Client: My target is the Thoeris protein ThsB TIR-like domain-containing protein, from bacteria, possibly just one domain of it: MAAKKRVFISFDYDNDEGVKIMLAGQAKLPDSPFDFTDASVKEHLTGDWKDKVKRRMDNIDVVVVLCGTKTDKAAGVAAELTIAKEKNKEYFLLAAYSDKTCVKPTSASSSDKMYKWTWDNLKSLIGGGR

The starting antibody Fv, numbered sequentially along each chain, is: VH: QVQLQHSGGGLEQPGGSLRISCAASGFSVSDYLMSWVRQAPGKGLQWVSTITSDGSLTHYADSVRGRFTVSRDTSKNMVYLQMNSLRVEDTALYYCVKYSRGTLFWGQGTLVTVSS VL: DIQMTQSPATLSVSPGETVTLSCRASQSVFSYLAWYRHKAGQAPMILVSGASTRASGAPARFSGSGYGTEFTLTITSLQSEDFAVYYCLQYNAAPFTFGQGTKVEVK

Computed backbone of the complex, before any changes:
């Protein structure tokens, strides 16, 4: 078993708290490949906030972007993904809901795939599968 | 007004099964995290399980994982807890709760007693 | 699961006093921390969410502070209805976990 990955959960703070709570809970499962290390906070898109996110990402192996129904309007998620790309962090997009149309953050490229949230997919994605 | 009406509690033997339920009014269970919380006699509050607003994800306390199943019926605005392989330590007053931004909204609870 | 440890277990105080209750998490819960007052026979009442945001309907005498693993609830000028059990709750990760409670009782 490889060492657990340190994960930052990027999510729409105002709309998708429930799914962040559940993803963080999956980190506690016995066969979890990851530790929940950090997550989005309330958006205050100032230079100080962005600098703090950059420093927090120094402790992160992979960024998980939870894509909900309004994630394209979540400026904080867009900024966090931009910073992850600037720092050359591994990341992937995860659909937050199975019964809703989930959308990518505005900073995602057309080639960024949004993956279905299953335990098997999550374990593969954390391990580097794309 | 938020109301949560419980039913299904009772007496069971260790190893037995029981299904408890919660009828919600004043809100739709499809819009909120719904949870079960229990309080054993003379003990504090213990979180049991949670189901997401779309029903796609569930989580369980370690002590009940593999034995209990949370589910819902959105057409009836109901939440259920199927309790299998019951143990004496599962004896408690079980509450269905609506979660919203750190606030719990509670029903009256239903008593589950597990004894031989 | 994230363990929440409250201290003290019991406080014996007089009406009108100011008290501070503590809650420690076994790992960071950031600001996802709520405080509840629980009187026997009633549903728990939310006092504070987000570690420091007083809940709508909660009396002004309640204030919360903290971040990460260390949190406090301060009650100024205790009233008769404040003699109850107080719980902290982390809601950062499922399963949510409560502290074991602090009982505030009349001296």
């Amino acid at each position: 078993m490889a060492a657990k990955k340190r994960v930052f959960i990027s999510f729409d703070y105002d709309n998708d708290e429930g799914v962040k709570i559940m993803l963080a809970g999956q980190a506690k499962l016995p066969d979890s490949p990851f530790d929940f290390t950090d997550a989005s906070v309330k958006e205050h898109l100032t230079g100080d906030w962005k600098d703090k996110v950059k420093r927090r990402m120094d402790n992160i192996d992979v960024v998980v972007v939870l894509c909900g129904t309004k994630t394209d309007k979540a400026a904080g998620v867009a900024a966090e993904l931009t910073i992850a790309k600037e720092k050359n962090k591994e990341y992937f997009l995860l659909a937050a809901y199975s019964d809703k149309t989930c959308v990518k953050p505005t900073s995602a490229s057309s080639s960024d795939k949004m993956y279905k949230w299953t335990w098997d997919n999550l374990k593969s994605l954390i391990g580097g599968g794309r | 007004q938020v109301q949560l009406q419980h039913s299904g509690g009772g007496l069971e033997q260790p190893g037995g099964s029981l299904r408890i339920s919660c009828a919600a009014s004043g809100f739709s269970v499809s819009d909120y995290l719904m949870s079960w919380v229990r309080q054993a006699p003379g003990k504090g509050l213990q979180w049991v399980s949670t189901i997401t607003s779309d029903g796609s994800l569930t989580h369980y306390a370690d002590s009940v994982r593999g034995r209990f199943t949370v589910s819902r019926d959105t057409s009836k605005n109901m939440v259920y807890l199927q309790m299998n392989s019951l143990r004496v330590e599962d004896t408690a007053l079980y509450y269905c709760v609506k979660y919203s931004r750190g606030t719990l909204f509670w029903g009256q609870g239903t008593l589950v007693t597990v004894s031989s | 699961d994230i363990q929440m440890t409250q201290s003290p277990a019991t406080l014996s105080v007089s009406p009108g006093e100011t008290v501070t209750l503590s809650c420690r998490a076994s790992q960071s819960v950031f600001s996802y921390l709520a405080w509840y007052r629980h009187k026997a026979g009633q549903a728990p009442m939310i006092l504070v969410s987000g570690a420091s945001t007083r809940a709508s309907g909660a009396p002004a005498r309640f204030s919360g502070s903290g971040y990460g693993t260390e949190f406090t609830l301060t009650i100024t000028s205790l009233q008769s209805e404040d003699f109850a059990v107080y719980y902290c709750l982390q809601y950062n990760a499922a399963p949510f976990t409560f502290g074991q409670g602090t009982k505030v009782e009349v001296k």

Where does it sit?

Consultant: Mainly along the target's helical stretch from E17 to K28, reaching also strand residue F36 and loop residues including Y13, D38, S98 and W117. I label antibody residues VH or VL; unlabelled ones are the target's. Every structure and outcome here is a computed estimate, not a measurement.

Client: VL F30 rests on F36 and D38, VL N92 hydrogen-bonds to K20 and touches F36, and VL A93 meets A24. Is VL F30H/N92W/A93L a poorer binder than the starting design?

Consultant: Yes, it is predicted to be far poorer, and it has no reliable placement on the target. Two side chains grow considerably, so crowding is plausible, but I cannot single out one mutation.

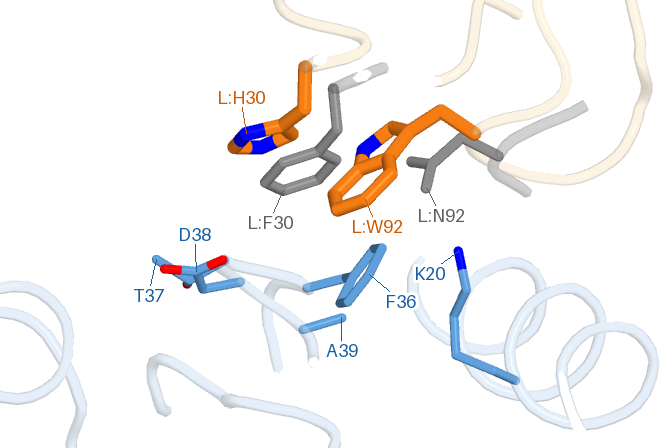
VL N92W and F30H beside K20, F36 and D38, with old side chains gray, new ones orange and target residues blue. Throughout, dashed lines are the polar contacts of just the one model drawn; some don't hold up in repeat predictions, and the text doesn't count them.

Client: VH T58 grazes M22, while VL Y32 lies against Y13, E17 and K20. Is my colleague right that VH T58L with VL Y32S binds more poorly?

Consultant: Yes, predicted binding falls sharply, and the pose becomes uncertain. Serine may be too short to replace the tyrosine's contacts, though the leucine could also contribute.

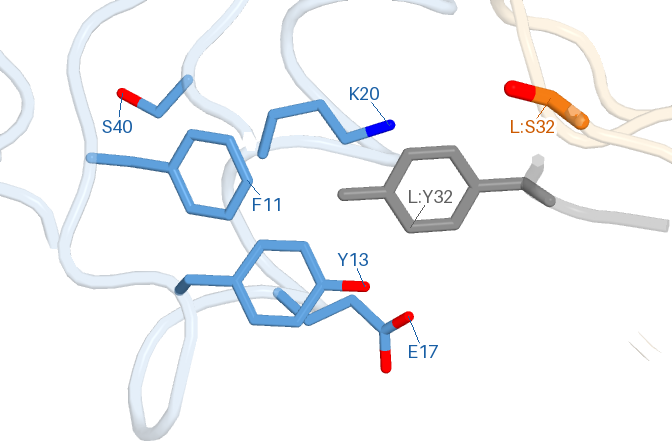
VL Y32S, overlaid on the parent's pose, near Y13, E17 and K20.

Client: VH T52 and VH L57 both contact M22, the leucine also reaching W117. VH Y99 hydrogen-bonds to E17 and leans on I21. Would VH T52S/L57M/Y99K keep, gain or lose binding?

Consultant: It is likely to lose a great deal, and no dependable complex emerges. Lysine could in principle pair with E17, but it lacks a ring to cover I21. With three mutations together, that remains a guess.

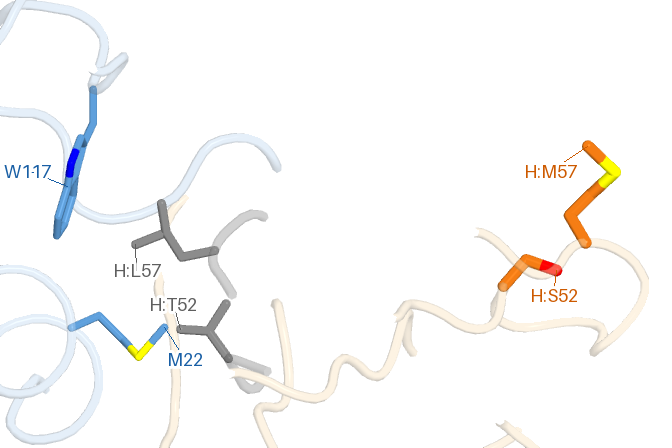
VH L57M and T52S, superimposed on the parent's pose, beside M22 and W117.

Client: VH L33 sits against G18, VL Y91 brushes E17 and I21, and VL F96 presses on I21. How would VH L33I with VL Y91F/F96H change engagement?

Consultant: It weakens predicted engagement and leaves the binding mode unclear. A polar histidine may suit the hydrophobic I21 less well than phenylalanine, although its effect is not isolated.

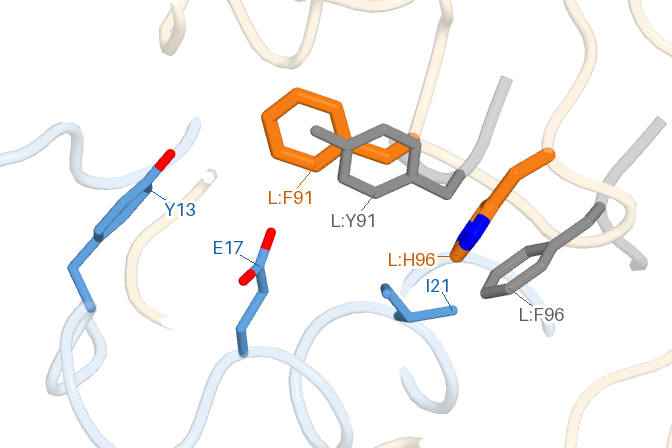
VL Y91F and F96H near Y13, E17 and I21.

Client: Would VL F30G alone be worth keeping? That phenylalanine lies on F36 and D38.

Consultant: No, computed binding declines, with no trustworthy pose. Glycine removes the ring and loosens the backbone, so I infer that the parent sequence benefits from packing here.

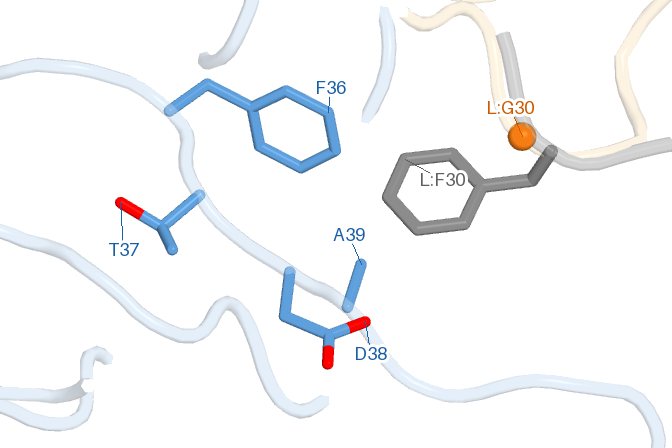
VL F30G beside F36, T37, D38 and A39.

Client: VL A93 touches A24, and VL A94 makes a backbone-to-backbone hydrogen bond with I21. Is binding better after VL A93P/A94I, or not?

Consultant: It is predicted to be much worse, and the antibody cannot be placed with confidence. Proline restricts the loop and isoleucine adds bulk; either might disturb the close approach that this bond needs.

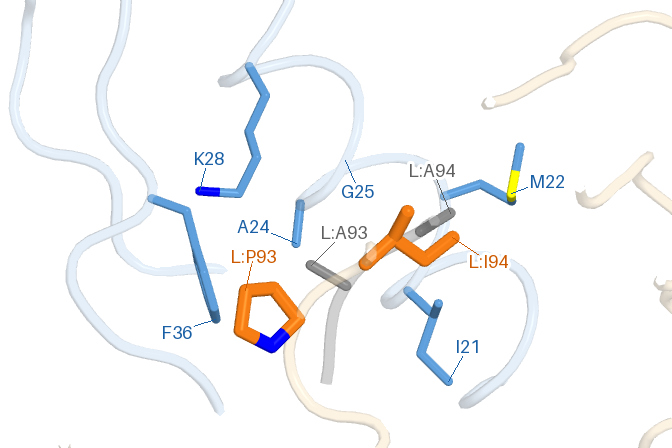
VL A93P and A94I near I21, A24 and G25.

Client: Back to VL Y32, which lies against Y13, E17 and K20. Is VL Y32E a poorer binder than the parent sequence?

Consultant: No, it is predicted to be a better one, and it becomes the parent sequence. The glutamate forms a salt bridge with K20, which presumably outweighs both the lost ring and the nearby negative charge of E17. Serine could offer no such pairing.

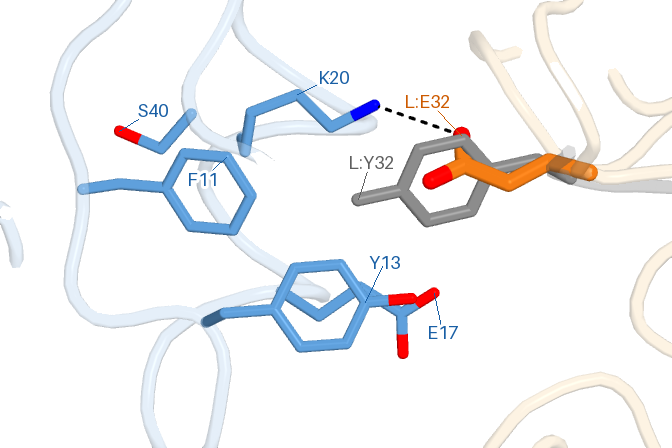
VL Y32E among Y13, E17 and K20.

Client: VH L33 now contacts G18, I21 and M22. VH R101 hydrogen-bonds to the backbone of D14, but lies near the positive K42. My colleague thinks VH L33V/R101N binds more poorly. Your opinion?

Consultant: The prediction agrees, by a wide margin, and gives no settled pose. Both side chains shorten, so valine may fall short of the helix, or asparagine of D14. Any relief of repulsion from K42 apparently fails to compensate.

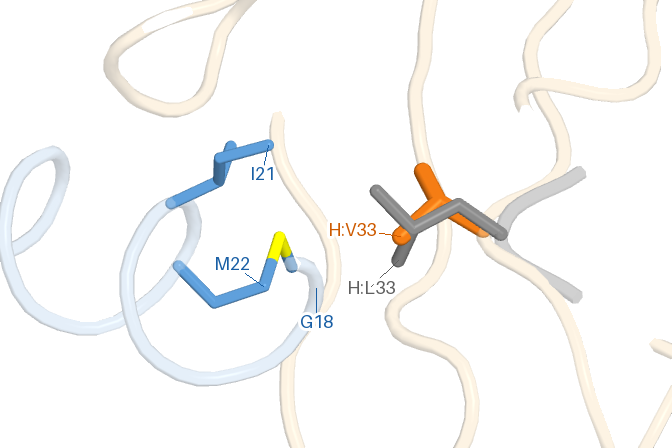
VH L33V, laid onto the parent's pose, facing G18, I21 and M22.

Client: In this parent, VL N92 bonds to K20 through its own backbone. Should I expect VL N92L to keep, gain or lose binding?

Consultant: It is likely to keep it at about the same level, so the parent sequence stays. The backbone bond survives, as it needs no particular side chain, and leucine adds packing on F36 without an evident benefit.

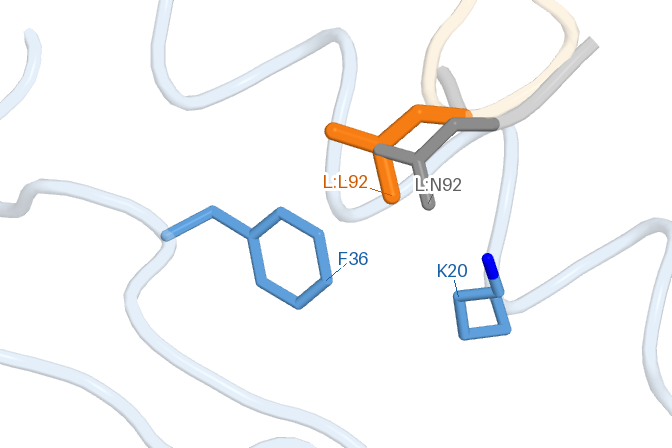
VL N92L beside K20 and F36.

Client: VH Y99 hydrogen-bonds to E17 and packs against E17 and I21; VL Q27 hydrogen-bonds to K28. What would VH Y99L with VL Q27L do to engagement?

Consultant: Modelled engagement weakens. Both leucines only skim those partners. The backbone of VH G102 picks up a bond to E17, and VL I2 meets K28, but these seem poor substitutes for two polar side chains bonding to charged residues. I cannot divide the loss between the mutations.

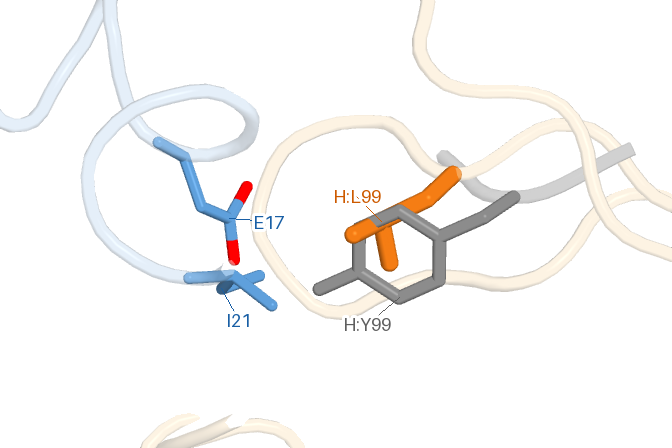
VH Y99L next to E17 and I21.

Client: VH T58 has only glancing contact with M22. Would VH T58D be worth adopting?

Consultant: Not especially; predicted binding barely changes, and it is not carried forward. Aspartate is just as marginal to M22, which suggests this side chain contributes little to the interface.

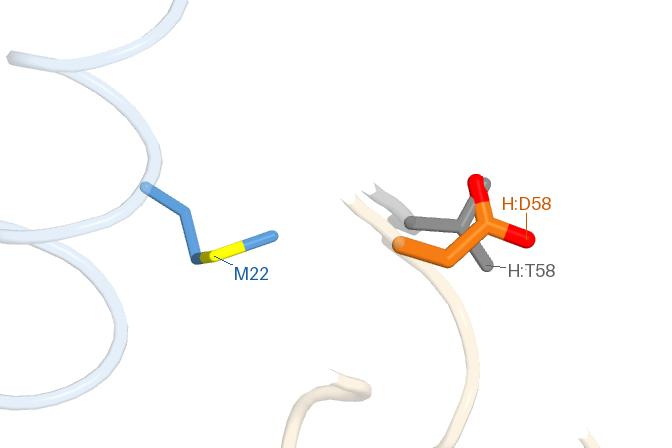
VH T58D near M22.

Client: VH S100 has no consistent contact with the target. Does VH S100H improve binding, or not?

Consultant: Predicted binding is essentially unchanged. Histidine finds no lasting partner either, which probably explains it. The parent sequence keeps serine.

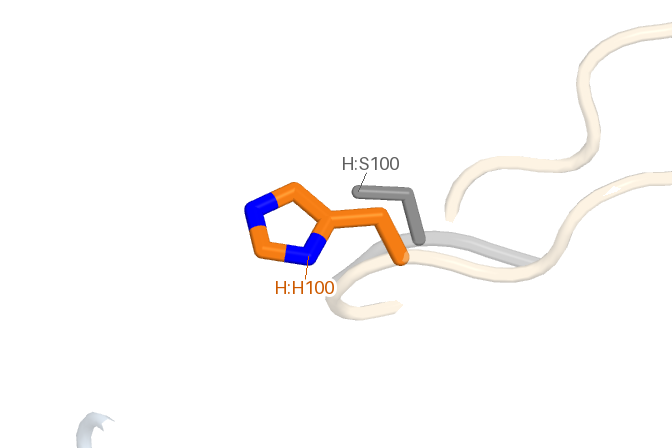
VH S100H, with no target residue close enough to draw.

Client: VH L57 rests on M22 and W117, VH S100 has no steady partner, and VL N92 has its backbone bond to K20. Is VH L57I/S100H with VL N92L a poorer binder?

Consultant: No, it is a better binder in the prediction, and all three mutations enter the parent sequence. Isoleucine keeps M22 and W117, histidine still has no steady contact, and leucine retains the K20 bond while adding F36. Elsewhere, VH T50 packs on M22, VH D54 gains a hydrogen bond to S98, and VH H59 reaches Q26. Since the other two mutations are neutral alone, I suspect the isoleucine, though a combined effect is possible.

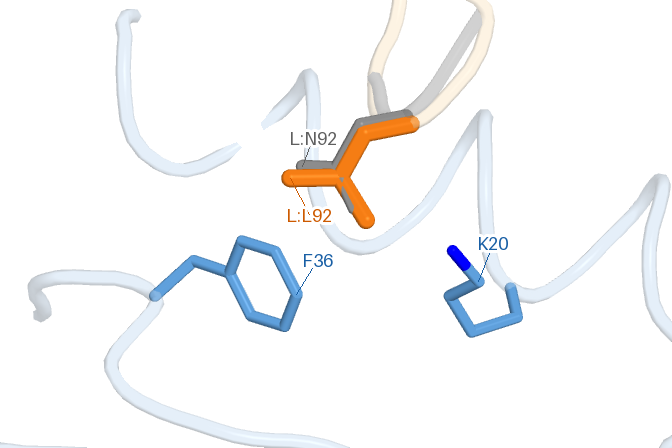
VL N92L with K20 and F36.

Client: VH I57 contacts M22 and W117. My colleague expects the reversal, VH I57L, to bind more poorly. Is that true?

Consultant: Yes, predicted binding drops, so isoleucine stays. Leucine touches the same two residues, but VH H59 loses its hydrogen bond to the M22 backbone and its contact with Q26. This isolates position 57: branching closer to the backbone may help set CDR-H2 so that the histidine meets the helix.

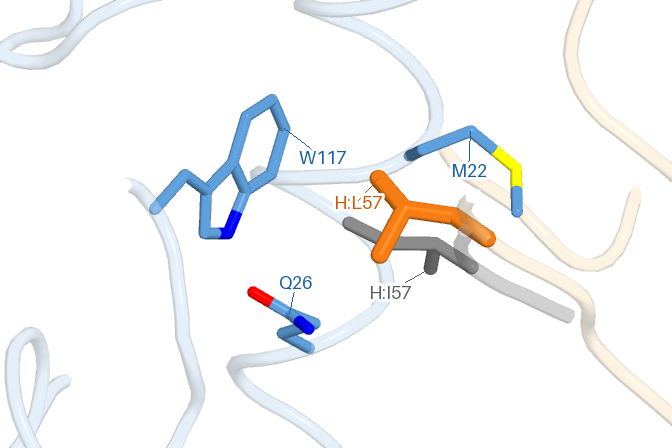
VH I57L among M22, Q26 and W117.

Client: VH T52 sits on M22, and VH S53 just brushes Y97. Is VH T52S/S53E expected to keep, gain or lose binding?

Consultant: It is likely to gain, and it becomes the parent sequence. Serine maintains the M22 contact, while glutamate now lies against G18, where the lack of a side chain may leave room for it. No salt bridge appears for it, so the contacts explain the gain only partly, and neither mutation can take sole credit.

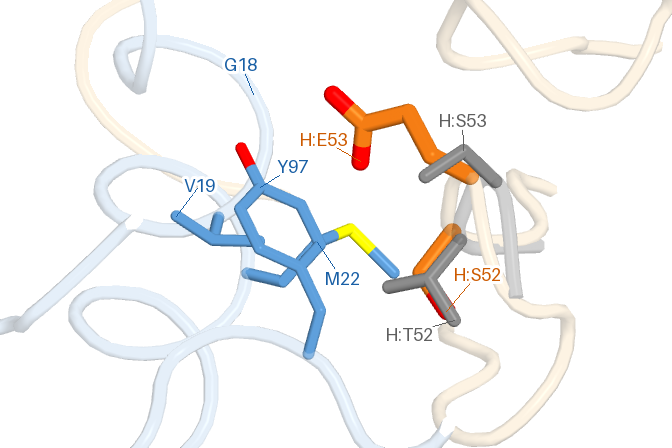
VH T52S and S53E near G18, V19, M22 and Y97.

Client: Which design is best overall?

Consultant: That one, carrying VH T52S/S53E/L57I/S100H and VL Y32E/N92L. It has a confidently modelled interface and is predicted to bind far better than the starting design: VH: QVQLQHSGGGLEQPGGSLRISCAASGFSVSDYLMSWVRQAPGKGLQWVSTISEDGSITHYADSVRGRFTVSRDTSKNMVYLQMNSLRVEDTALYYCVKYHRGTLFWGQGTLVTVSS VL: DIQMTQSPATLSVSPGETVTLSCRASQSVFSELAWYRHKAGQAPMILVSGASTRASGAPARFSGSGYGTEFTLTITSLQSEDFAVYYCLQYLAAPFTFGQGTKVEVK

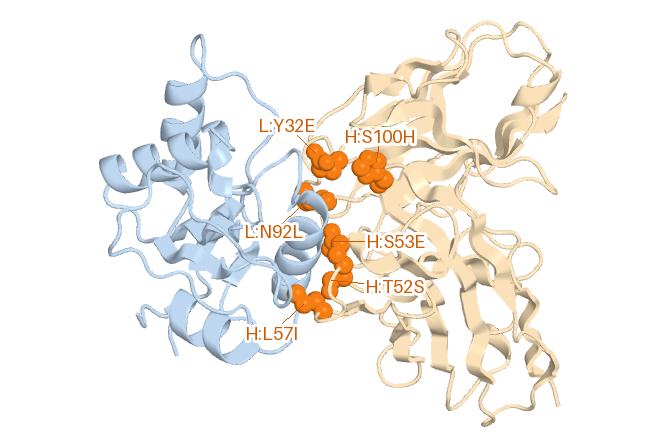
The final complex, with the target pale blue, the antibody pale orange and side chains that differ from the start as orange spheres.

Client: So what does this target want from a binder?

Consultant: The predictions favor hydrophobic cover over I21 and M22, from VH L33, VL F96 and VH I57, where isoleucine beats leucine. VH S52 with VH E53 suits the helix at M22 and G18. They also favor a ring at VL 30 against F36, and glutamate over tyrosine at VL 32, although its salt bridge to K20 is not evident in the final model.

Hydrogen bonds surround that core: VH Y99 to E17, VH H59 to the M22 backbone, VH D54 to S98, VL Q27 to K28, and VH R101 to D14, with which it also forms a salt bridge. VL L92 and VL A94 hold K20 and I21 through their backbones. VH 58 and VH 100 make little difference in the single mutations tried.

Avoid stripping the ring from VL 30. With less certainty, because these mutations come in groups, the predictions also argue against bulk or proline at VL 93 and 94, a polar ring at VL 96, shortening VH L33 and VH R101, and giving up the hydrogen-bonding side chains of VH Y99 and VL Q27.